The target is a DUF4440 domain-containing protein from Bacteroidota.

Target sequence: MIIVSLPLFFVAPAFAQGDDSDVIKQMNTQWLQSYPKRDTTALSRILAPDFVMISPTGKKLSKGDILQNVLTPDQQIINVTIDSTDLQIVNNVGLLTAYTSFVLKDKEKILKGKNCYSDVYIKRKGTWVAINAHVTLLELK

Starting minibinder sequence: SDDLDPNDPDDRKILDEAKEIVKNIDEFSELLLGITQLFAKYAGHPIKKDRQILEYIAENEDEETSKKARDAADLVFFFELLKV

Here is the predicted structure of the unmutated complex.
């Protein structure tokens, strides 16, 4: 009797999903940290060429739009904390949701806010990339 | 049109709503949240028009309202592109 159900192939799915979970969570952290670091290196790898984001004001934005915003000189994200995350991986699709708290400095003003967001990642040719994000501003004080 | 037309009835409605928020909310963080929510209500507009709305208020209102609109414009524009 042959063990044809060697999902080996496929096999890899379970291990890949474990590794895939860590990869996507790391990508989420690298994305958030691009703002306080003012560094687009990781984010440029994370975002697919066809990436689309829906902003807190409902605007549809490209990869280029996002990368330019990280380097904005007069506004600075001082700190970002992940309050919670949920990640669901189905085949080659990763669905990440998060609730975050952030501190923003604008010249002399300090503001504290909360966001939630939904990110869609896909695995293309062995590499995870983000193709979609949707952000909601929950609180600002 | 992607450009603000203050004489267009639809654009005038958004301008008037934004002006009421800027004039009537004194706490800056509440003002920013209110403006962000207003622009989300009219999400079909490009970022360019959102900016033009706040700039129009800054150019056409009293000094106090104008300052609040300019301060809000800087941060709302930053938030429109922000994912944290």
């Amino acid at each position: 009797m042959i063990i044809v159900s060697l999902p080996l192939f496929f096999v890899a799915p379970a291990f890949a999903q474990g590794d895939d979970s860590d990869v996507i969570k790391q990508m989420n952290t690298q994305w958030l940290q691009s703002y306080p670091k003012r560094d687009t290196t990781a984010l440029s790898r994370i975002l697919a060429p066809d990436f689309v984001m829906i902003s807190p004001t409902g605007k549809k934005l490209s990869k280029g739009d996002i990368l330019q915003n990280v380097l904005t000189p007069d506004q600075q994200i001082i700190n970002v904390t992940i309050d919670s995350t949920d990640l669901q991986i189905v085949n080659n699709v990763g669905l990440l949701t998060a609730y975050t708290s952030f501190v923003l400095k604008d010249k002399e003003k300090i503001l504290k806010g909360k966001n939630c967001y939904s990110d869609v990642y896909i695995k293309r040719k062995g590499t995870w990339v983000a193709i979609n994000a949707h952000v909601t501003l929950l609180e600002l004080k | 049109s992607d450009d603000l037309d203050p004489n267009d009835p639809d654009d005038r409605k958004i301008l008037d709503e934004a002006k009421e928020i800027v004039k009537n909310i004194d706490e800056f963080s509440e003002l920013l949240l209110g403006i962000t929510q207003l622009f989300a209500k009219y999400a079909g507009h490009p970022i360019k028009k959102d900016r033009q709305i706040l700039e129009y208020i800054a150019e056409n209102e009293d000094e106090e309202t104008s300052k609040k609109a300019r301060d809000a414009a800087d941060l709302v524009f930053f938030f429109e592109l922000l994912k944290v």

All structures and binding changes described here are computational predictions rather than experimental observations.

## Mutant 1: F39L

Problem: The starting binder is our first template, the design that is edited and used for comparison. Its Phe39, in helix 2, rests against target Thr57. What does F39L do?

Solution: Predicted binding is essentially unchanged, so the template keeps Phe39. Leucine also reaches Thr57, suggesting that this contact does not require an aromatic ring.

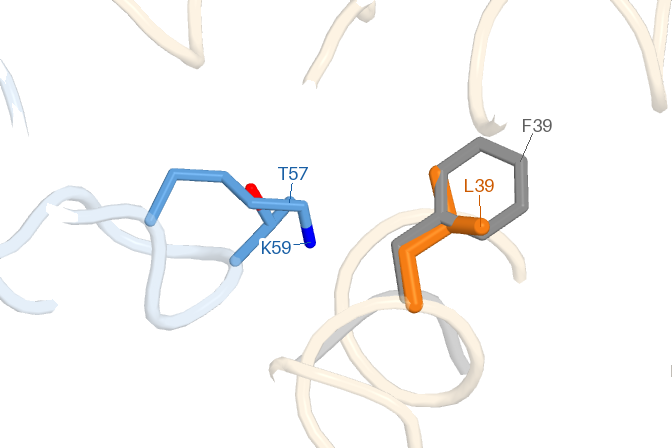
F39L beside target Thr57 and Lys59, with the old side chain in gray, the new one in orange and target residues in blue. Dashes in these pictures mark polar contacts in a single prediction; the discussion ignores those that don't recur across predictions.

## Mutant 2: E80Q

Problem: Binder Glu80, in helix 4, touches and hydrogen-bonds to target Thr57 and has a backbone hydrogen bond with target Ser55. Does removing its charge with E80Q matter?

Solution: The replacement is predicted to leave binding about the same, and it is not kept. Gln80 hydrogen-bonds to both partners, so polarity probably matters more here than charge.

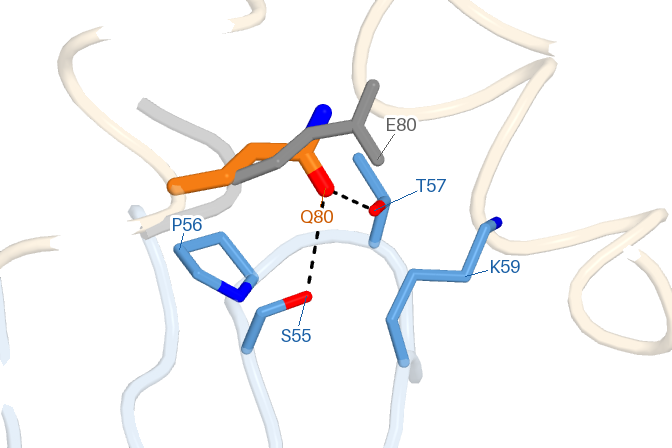
E80Q with target Ser55, Pro56, Thr57 and Lys59.

## Mutant 3: L81V

Problem: At the end of helix 4, binder Leu81 lies against target Leu61 and Asn69, with backbone hydrogen bonds to target Tyr35 and Asn69. What follows from L81V?

Solution: Little change in binding is predicted, and Leu81 stays. Valine keeps both packing partners but loses the hydrogen bonds, which therefore seem to contribute little in this template.

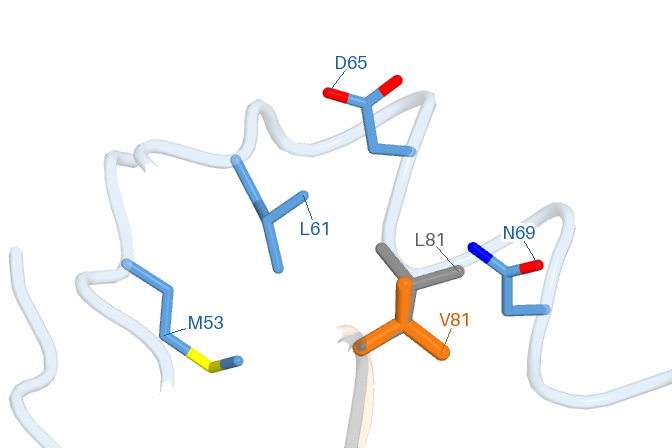
L81V with target Met53, Leu61, Asp65 and Asn69.

## Mutant 4: F79R

Problem: Binder Phe79, in helix 4, sits against Phe102, Leu104 and Leu140 on the target's strands. How does F79R fare?

Solution: It is predicted to impair binding and is set aside. The mutant has no reliably modelled position on the target, so its contacts are unknown. A charged side chain is probably costly to bury among these hydrophobic residues.

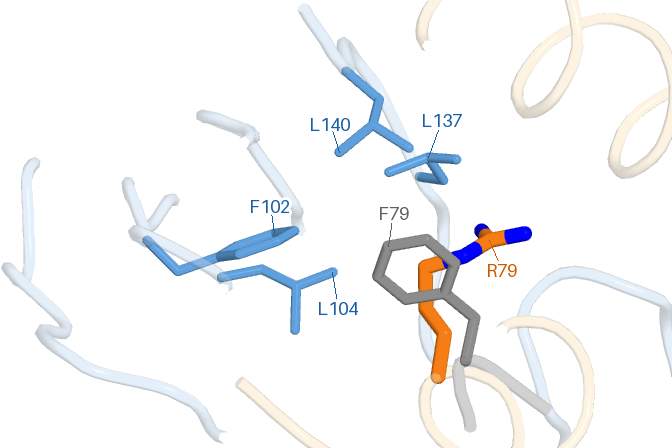
F79R with target Phe102, Leu104, Leu137 and Leu140.

## Mutant 5: F79L

Problem: Binder Phe79 still meets target Phe102, Leu104 and Leu140. How does F79L fare?

Solution: This replacement is predicted to improve binding greatly, and the mutant becomes the template. Leu79 retains only Phe102 as a partner, while binder Leu82 gains contact with that same residue and binder Val84 reaches target Leu32. Unlike arginine, leucine keeps the site nonpolar, and being smaller than phenylalanine, it may let the binder's tail settle more comfortably.

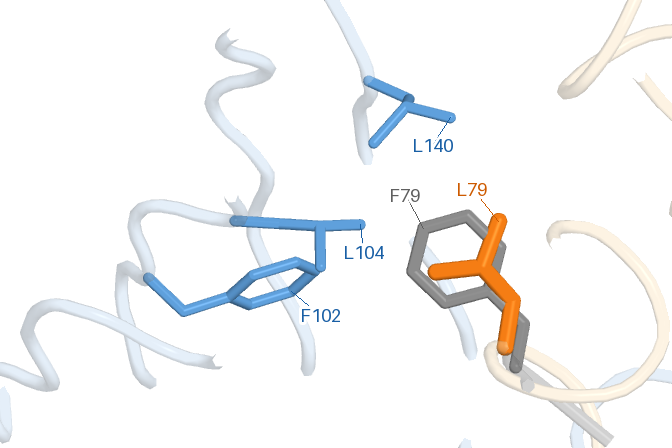
F79L with target Phe102, Leu104 and Leu140.

## Mutant 6: H45T

Problem: His45, in the binder loop between helices 2 and 3, only grazes target Lys59. What is the effect of H45T?

Solution: Binding is predicted to be impaired, so His45 remains. Thr45 forms a backbone hydrogen bond with Lys59, but binder Phe78 and Leu81 lose interactions with target Asn69, and binder Lys67 approaches the similarly charged target Lys109. These distant shifts may outweigh the local gain, though the cause is unclear.

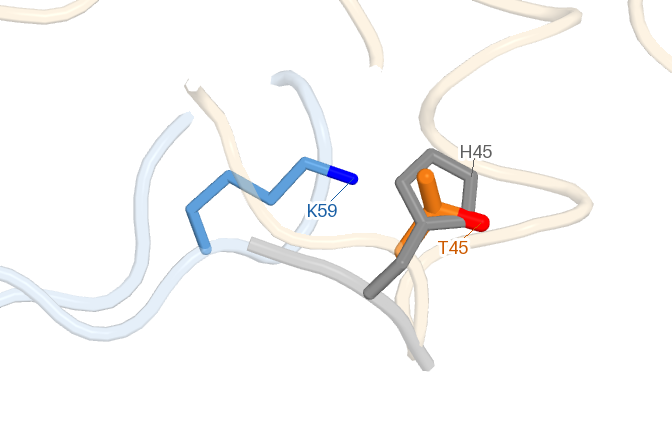
H45T beside target Lys59.

## Mutant 7: V84T

Problem: The binder's C-terminal Val84 nestles among target Leu32, Tyr35, Val80 and Phe102, with a backbone hydrogen bond to target Thr100. What happens when V84T exchanges a methyl group for a hydroxyl?

Solution: The exchange is predicted to impair binding severely, and Val84 is retained. Thr84 occupies much the same pocket and adds a hydrogen bond to target Asn115, while binder Leu81 and Leu82 lose some contacts. The new bond probably cannot repay the cost of stripping water from a hydroxyl in a mostly nonpolar pocket.

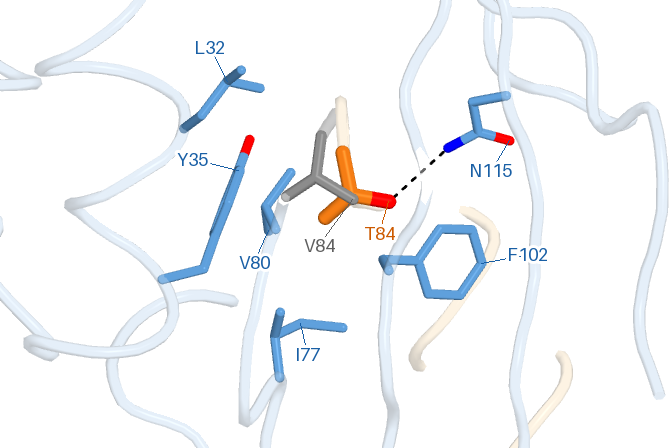
V84T among target Leu32, Tyr35, Ile77, Val80, Phe102 and Asn115.

## Mutant 8: L82Y

Problem: Leu82, in the binder's tail, touches target Tyr35, Ile77 and Phe102. What does L82Y do?

Solution: Tyrosine is predicted to impair binding greatly, so the template keeps leucine. No dependable arrangement of the complex emerges. One plausible reading is that the bulky ring and its hydroxyl do not fit the space that leucine fills.

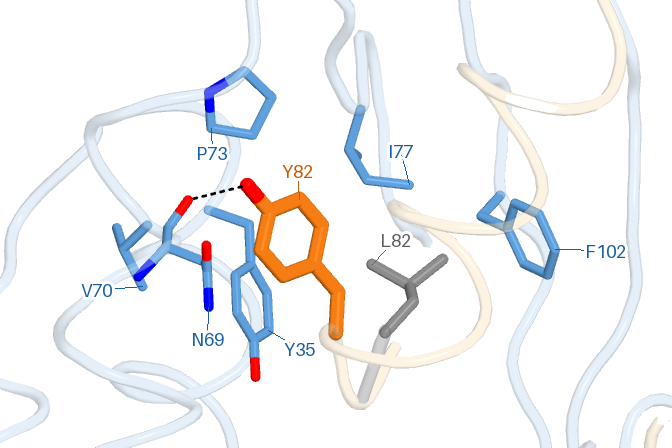
L82Y with target residues including Tyr35, Ile77 and Phe102.

## Mutant 9: S29G

Problem: Binder Ser29, in helix 2, contacts target Lys141. What comes of removing its side chain with S29G?

Solution: Binding is predicted to improve, and Gly29 joins the template. Glycine only brushes target Leu111, Leu140 and Lys141. However, binder Phe28 now meets Leu111, binder Thr36 meets target Pro56, and binder His45 gains a backbone hydrogen bond to target Lys59. Binder Phe78 lets go of target Asn69 and Thr72. Although glycine usually destabilizes helices, the extra room may let helix 2 sit better against the target.

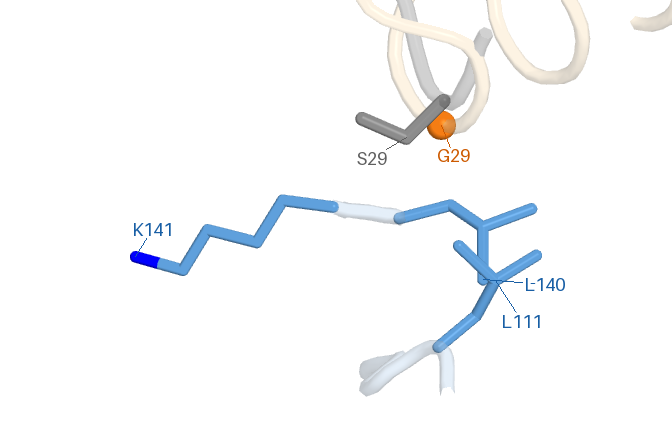
S29G with target Leu111, Leu140 and Lys141.

## Mutant 10: D74V and F78I

Problem: In binder helix 4, Asp74 lightly touches target Gln75, and Phe78 lies across target Gln75, Ile77 and Leu104. How do D74V and F78I fare together?

Solution: The pair is predicted to impair binding sharply and is dropped. The modelled complex is too uncertain to give contacts. Losing the ring may cost packing, and both new residues are beta-branched, which tends to disfavor a helix. Neither replacement can be blamed alone.

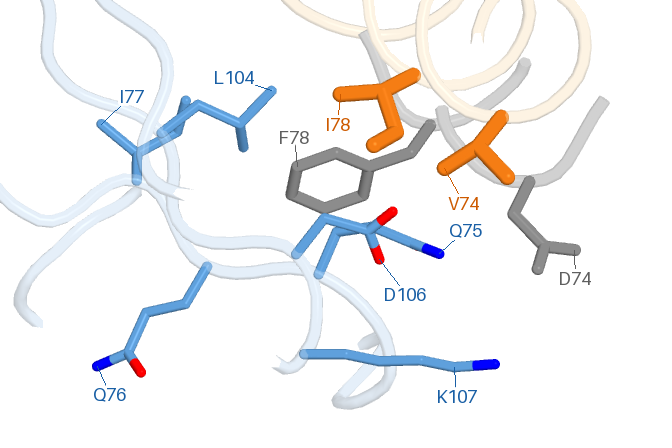
D74V and F78I with target residues including Gln75, Ile77 and Leu104.

## Mutant 11: H45D

Problem: In the current template, binder His45 has a backbone hydrogen bond with target Lys59. What happens with H45D?

Solution: Aspartate is predicted to impair binding and is not adopted. Despite its negative charge, Asp45 forms no salt bridge with Lys59, nor any other consistent target contact. It may favor staying in water, at the expense of the loop's backbone bond.

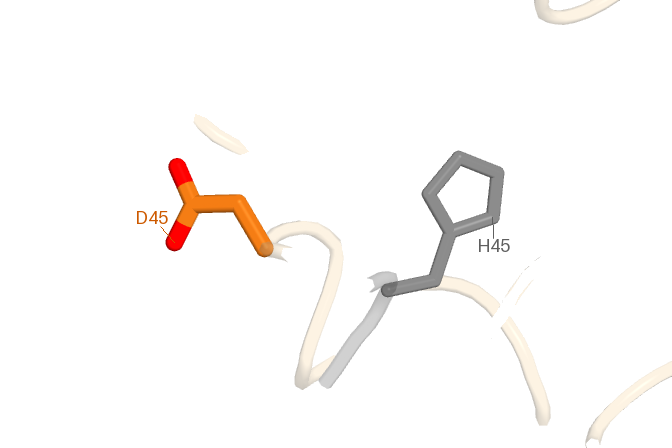
H45D, with the old binder overlaid on the new pose and no target residue near enough to draw.

## Mutant 12: H45V and I47S

Problem: Binder His45 has its backbone bond with target Lys59, and binder Ile47, in helix 3, leans on the same lysine. What do H45V and I47S do together?

Solution: They are predicted to improve binding, and both enter the template. Val45 preserves the backbone bond, while Ser47 makes only glancing contact with Lys59. These contacts do not explain the gain, and this mutant alone cannot divide the credit.

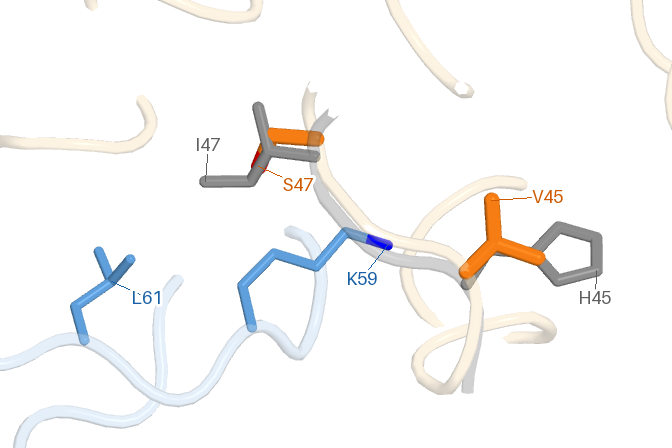
H45V and I47S with target Lys59 and Leu61.

## Mutant 13: S47I

Problem: Binder Ser47 scarcely reaches target Lys59. What happens if S47I restores isoleucine while binder Val45 stays?

Solution: The reversal is predicted to impair binding, so Ser47 is kept and appears to contribute, at least alongside Val45. Ile47 merely skims target Lys59 and Leu61, and binder Leu79 loses contacts that it has in the template with target Phe102 and Leu104. The larger side chain may nudge the binder away from better packing elsewhere.

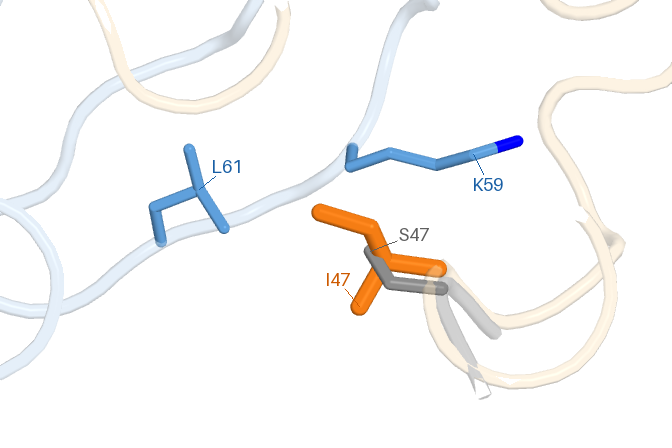
S47I with target Lys59 and Leu61.

## Mutant 14: T36Y and Y42L

Problem: Binder Thr36, in helix 2, fits against target Pro56, Thr57 and Leu137, while Tyr42, in the following binder loop, grazes target Lys59. What is the result of T36Y with Y42L?

Solution: Binding is predicted to be greatly impaired, and neither replacement is kept. Both new residues retain the old partners, but binder Ala40 and Ala43 lose touch with target Thr57 and Gly58, respectively. The bulk of Tyr36 might wedge the helix away from this target loop, though an effect of Leu42 cannot be excluded.

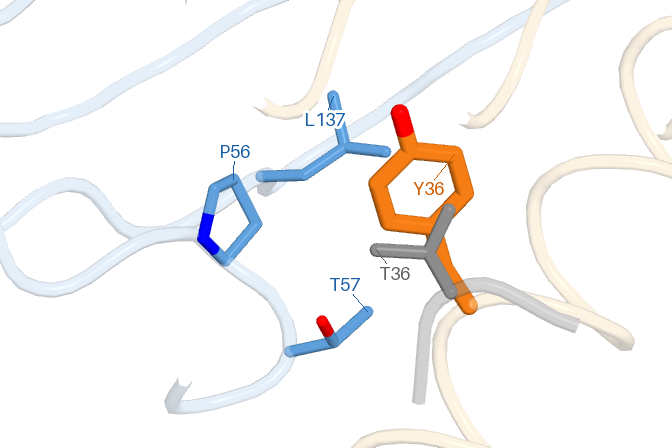
T36Y with target Pro56, Thr57 and Leu137.

## Mutant 15: V84Q

Problem: Binder Val84 now contacts target Ile77, Val80 and Phe102 and keeps its backbone bond with target Thr100. What does V84Q do?

Solution: Glutamine is predicted to impair binding severely, so valine stays. Gln84 keeps all these contacts and adds target Tyr35, so lost contacts are not the explanation. As with threonine, the likely cost is a polar group placed in hydrophobic surroundings.

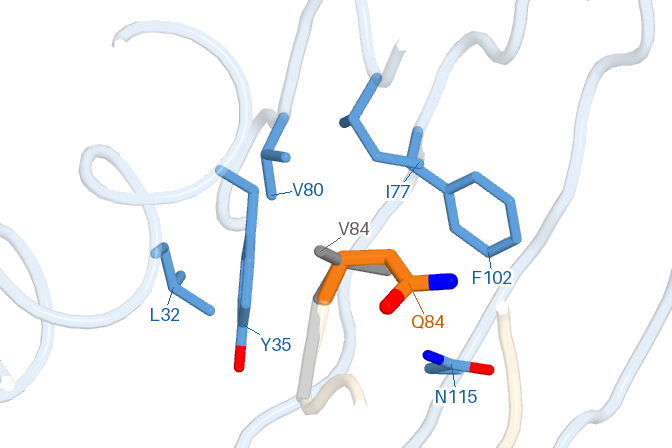
V84Q among target Leu32, Tyr35, Ile77, Val80, Phe102 and Asn115.

## Mutant 16: A43S and L82I

Problem: Ala43, in a binder loop, touches target Gly58, and binder Leu82 rests on target Tyr35 and Ile77. How does A43S with L82I compare?

Solution: No appreciable change in binding is predicted, and the template stands. Ser43 and Ile82 keep the same partners. Unlike tyrosine, isoleucine matches leucine in size and character, which may explain the tolerance, although the two replacements could also offset each other.

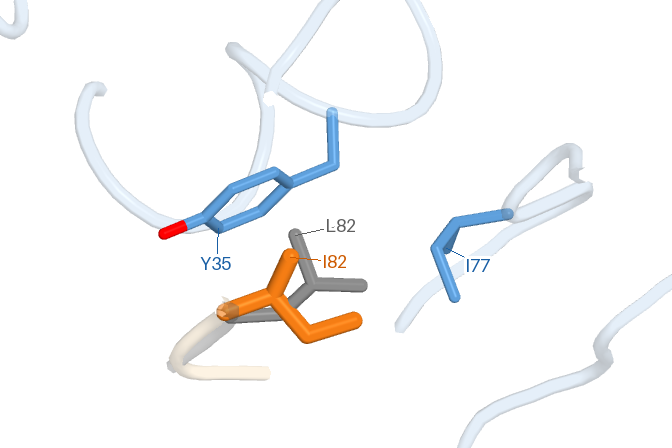
L82I with target Tyr35 and Ile77.

## The resulting design

The best design overall is mutant 12, which carries S29G, H45V, I47S and F79L. Together, these replacements are predicted to improve binding greatly over the starting binder.

Final sequence: SDDLDPNDPDDRKILDEAKEIVKNIDEFGELLLGITQLFAKYAGVPSKKDRQILEYIAENEDEETSKKARDAADLVFFLELLKV

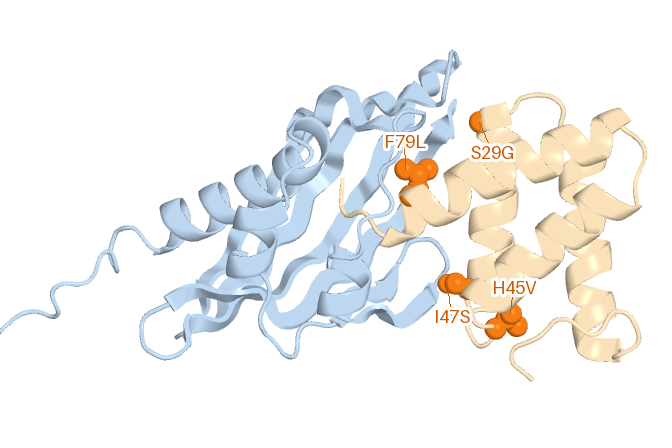
The whole final complex, with the target in pale blue, the binder in pale orange and side chains that differ from the start as orange spheres.

## What this target wants

The predictions favor hydrophobic packing by binder helix 4 and its tail. Binder Leu75, Phe78, Leu79, Leu82 and Val84 cover a surface that includes target Tyr35, Ile77, Val80, Phe102 and Leu104. Compact aliphatic side chains do best at binder positions 79, 82 and 84, while Phe78 is worth keeping, though it is never replaced alone.

Polar contacts flank this patch. Binder position 80 accepts glutamate or glutamine as a hydrogen-bond partner for target Thr57. Binder Asp50, Asp71 and Lys83 form modelled salt bridges with target Lys59, Lys109 and Asp119, respectively, but no mutant tests them.

Binder helix 2 lies along target Pro56, Thr57, Leu137 and Leu140. In this helix and the stretch after it, the predictions favor glycine at 29, phenylalanine or leucine at 39, and valine at 45 paired with a small serine at 47.

They disfavor arginine at binder position 79, tyrosine at 82, polar side chains at 84, and threonine or aspartate at 45, as well as the pairs D74V with F78I and T36Y with Y42L. Around the target's hydrophobic patch, suitable size and nonpolar character appear to count for more than an added hydrogen bond.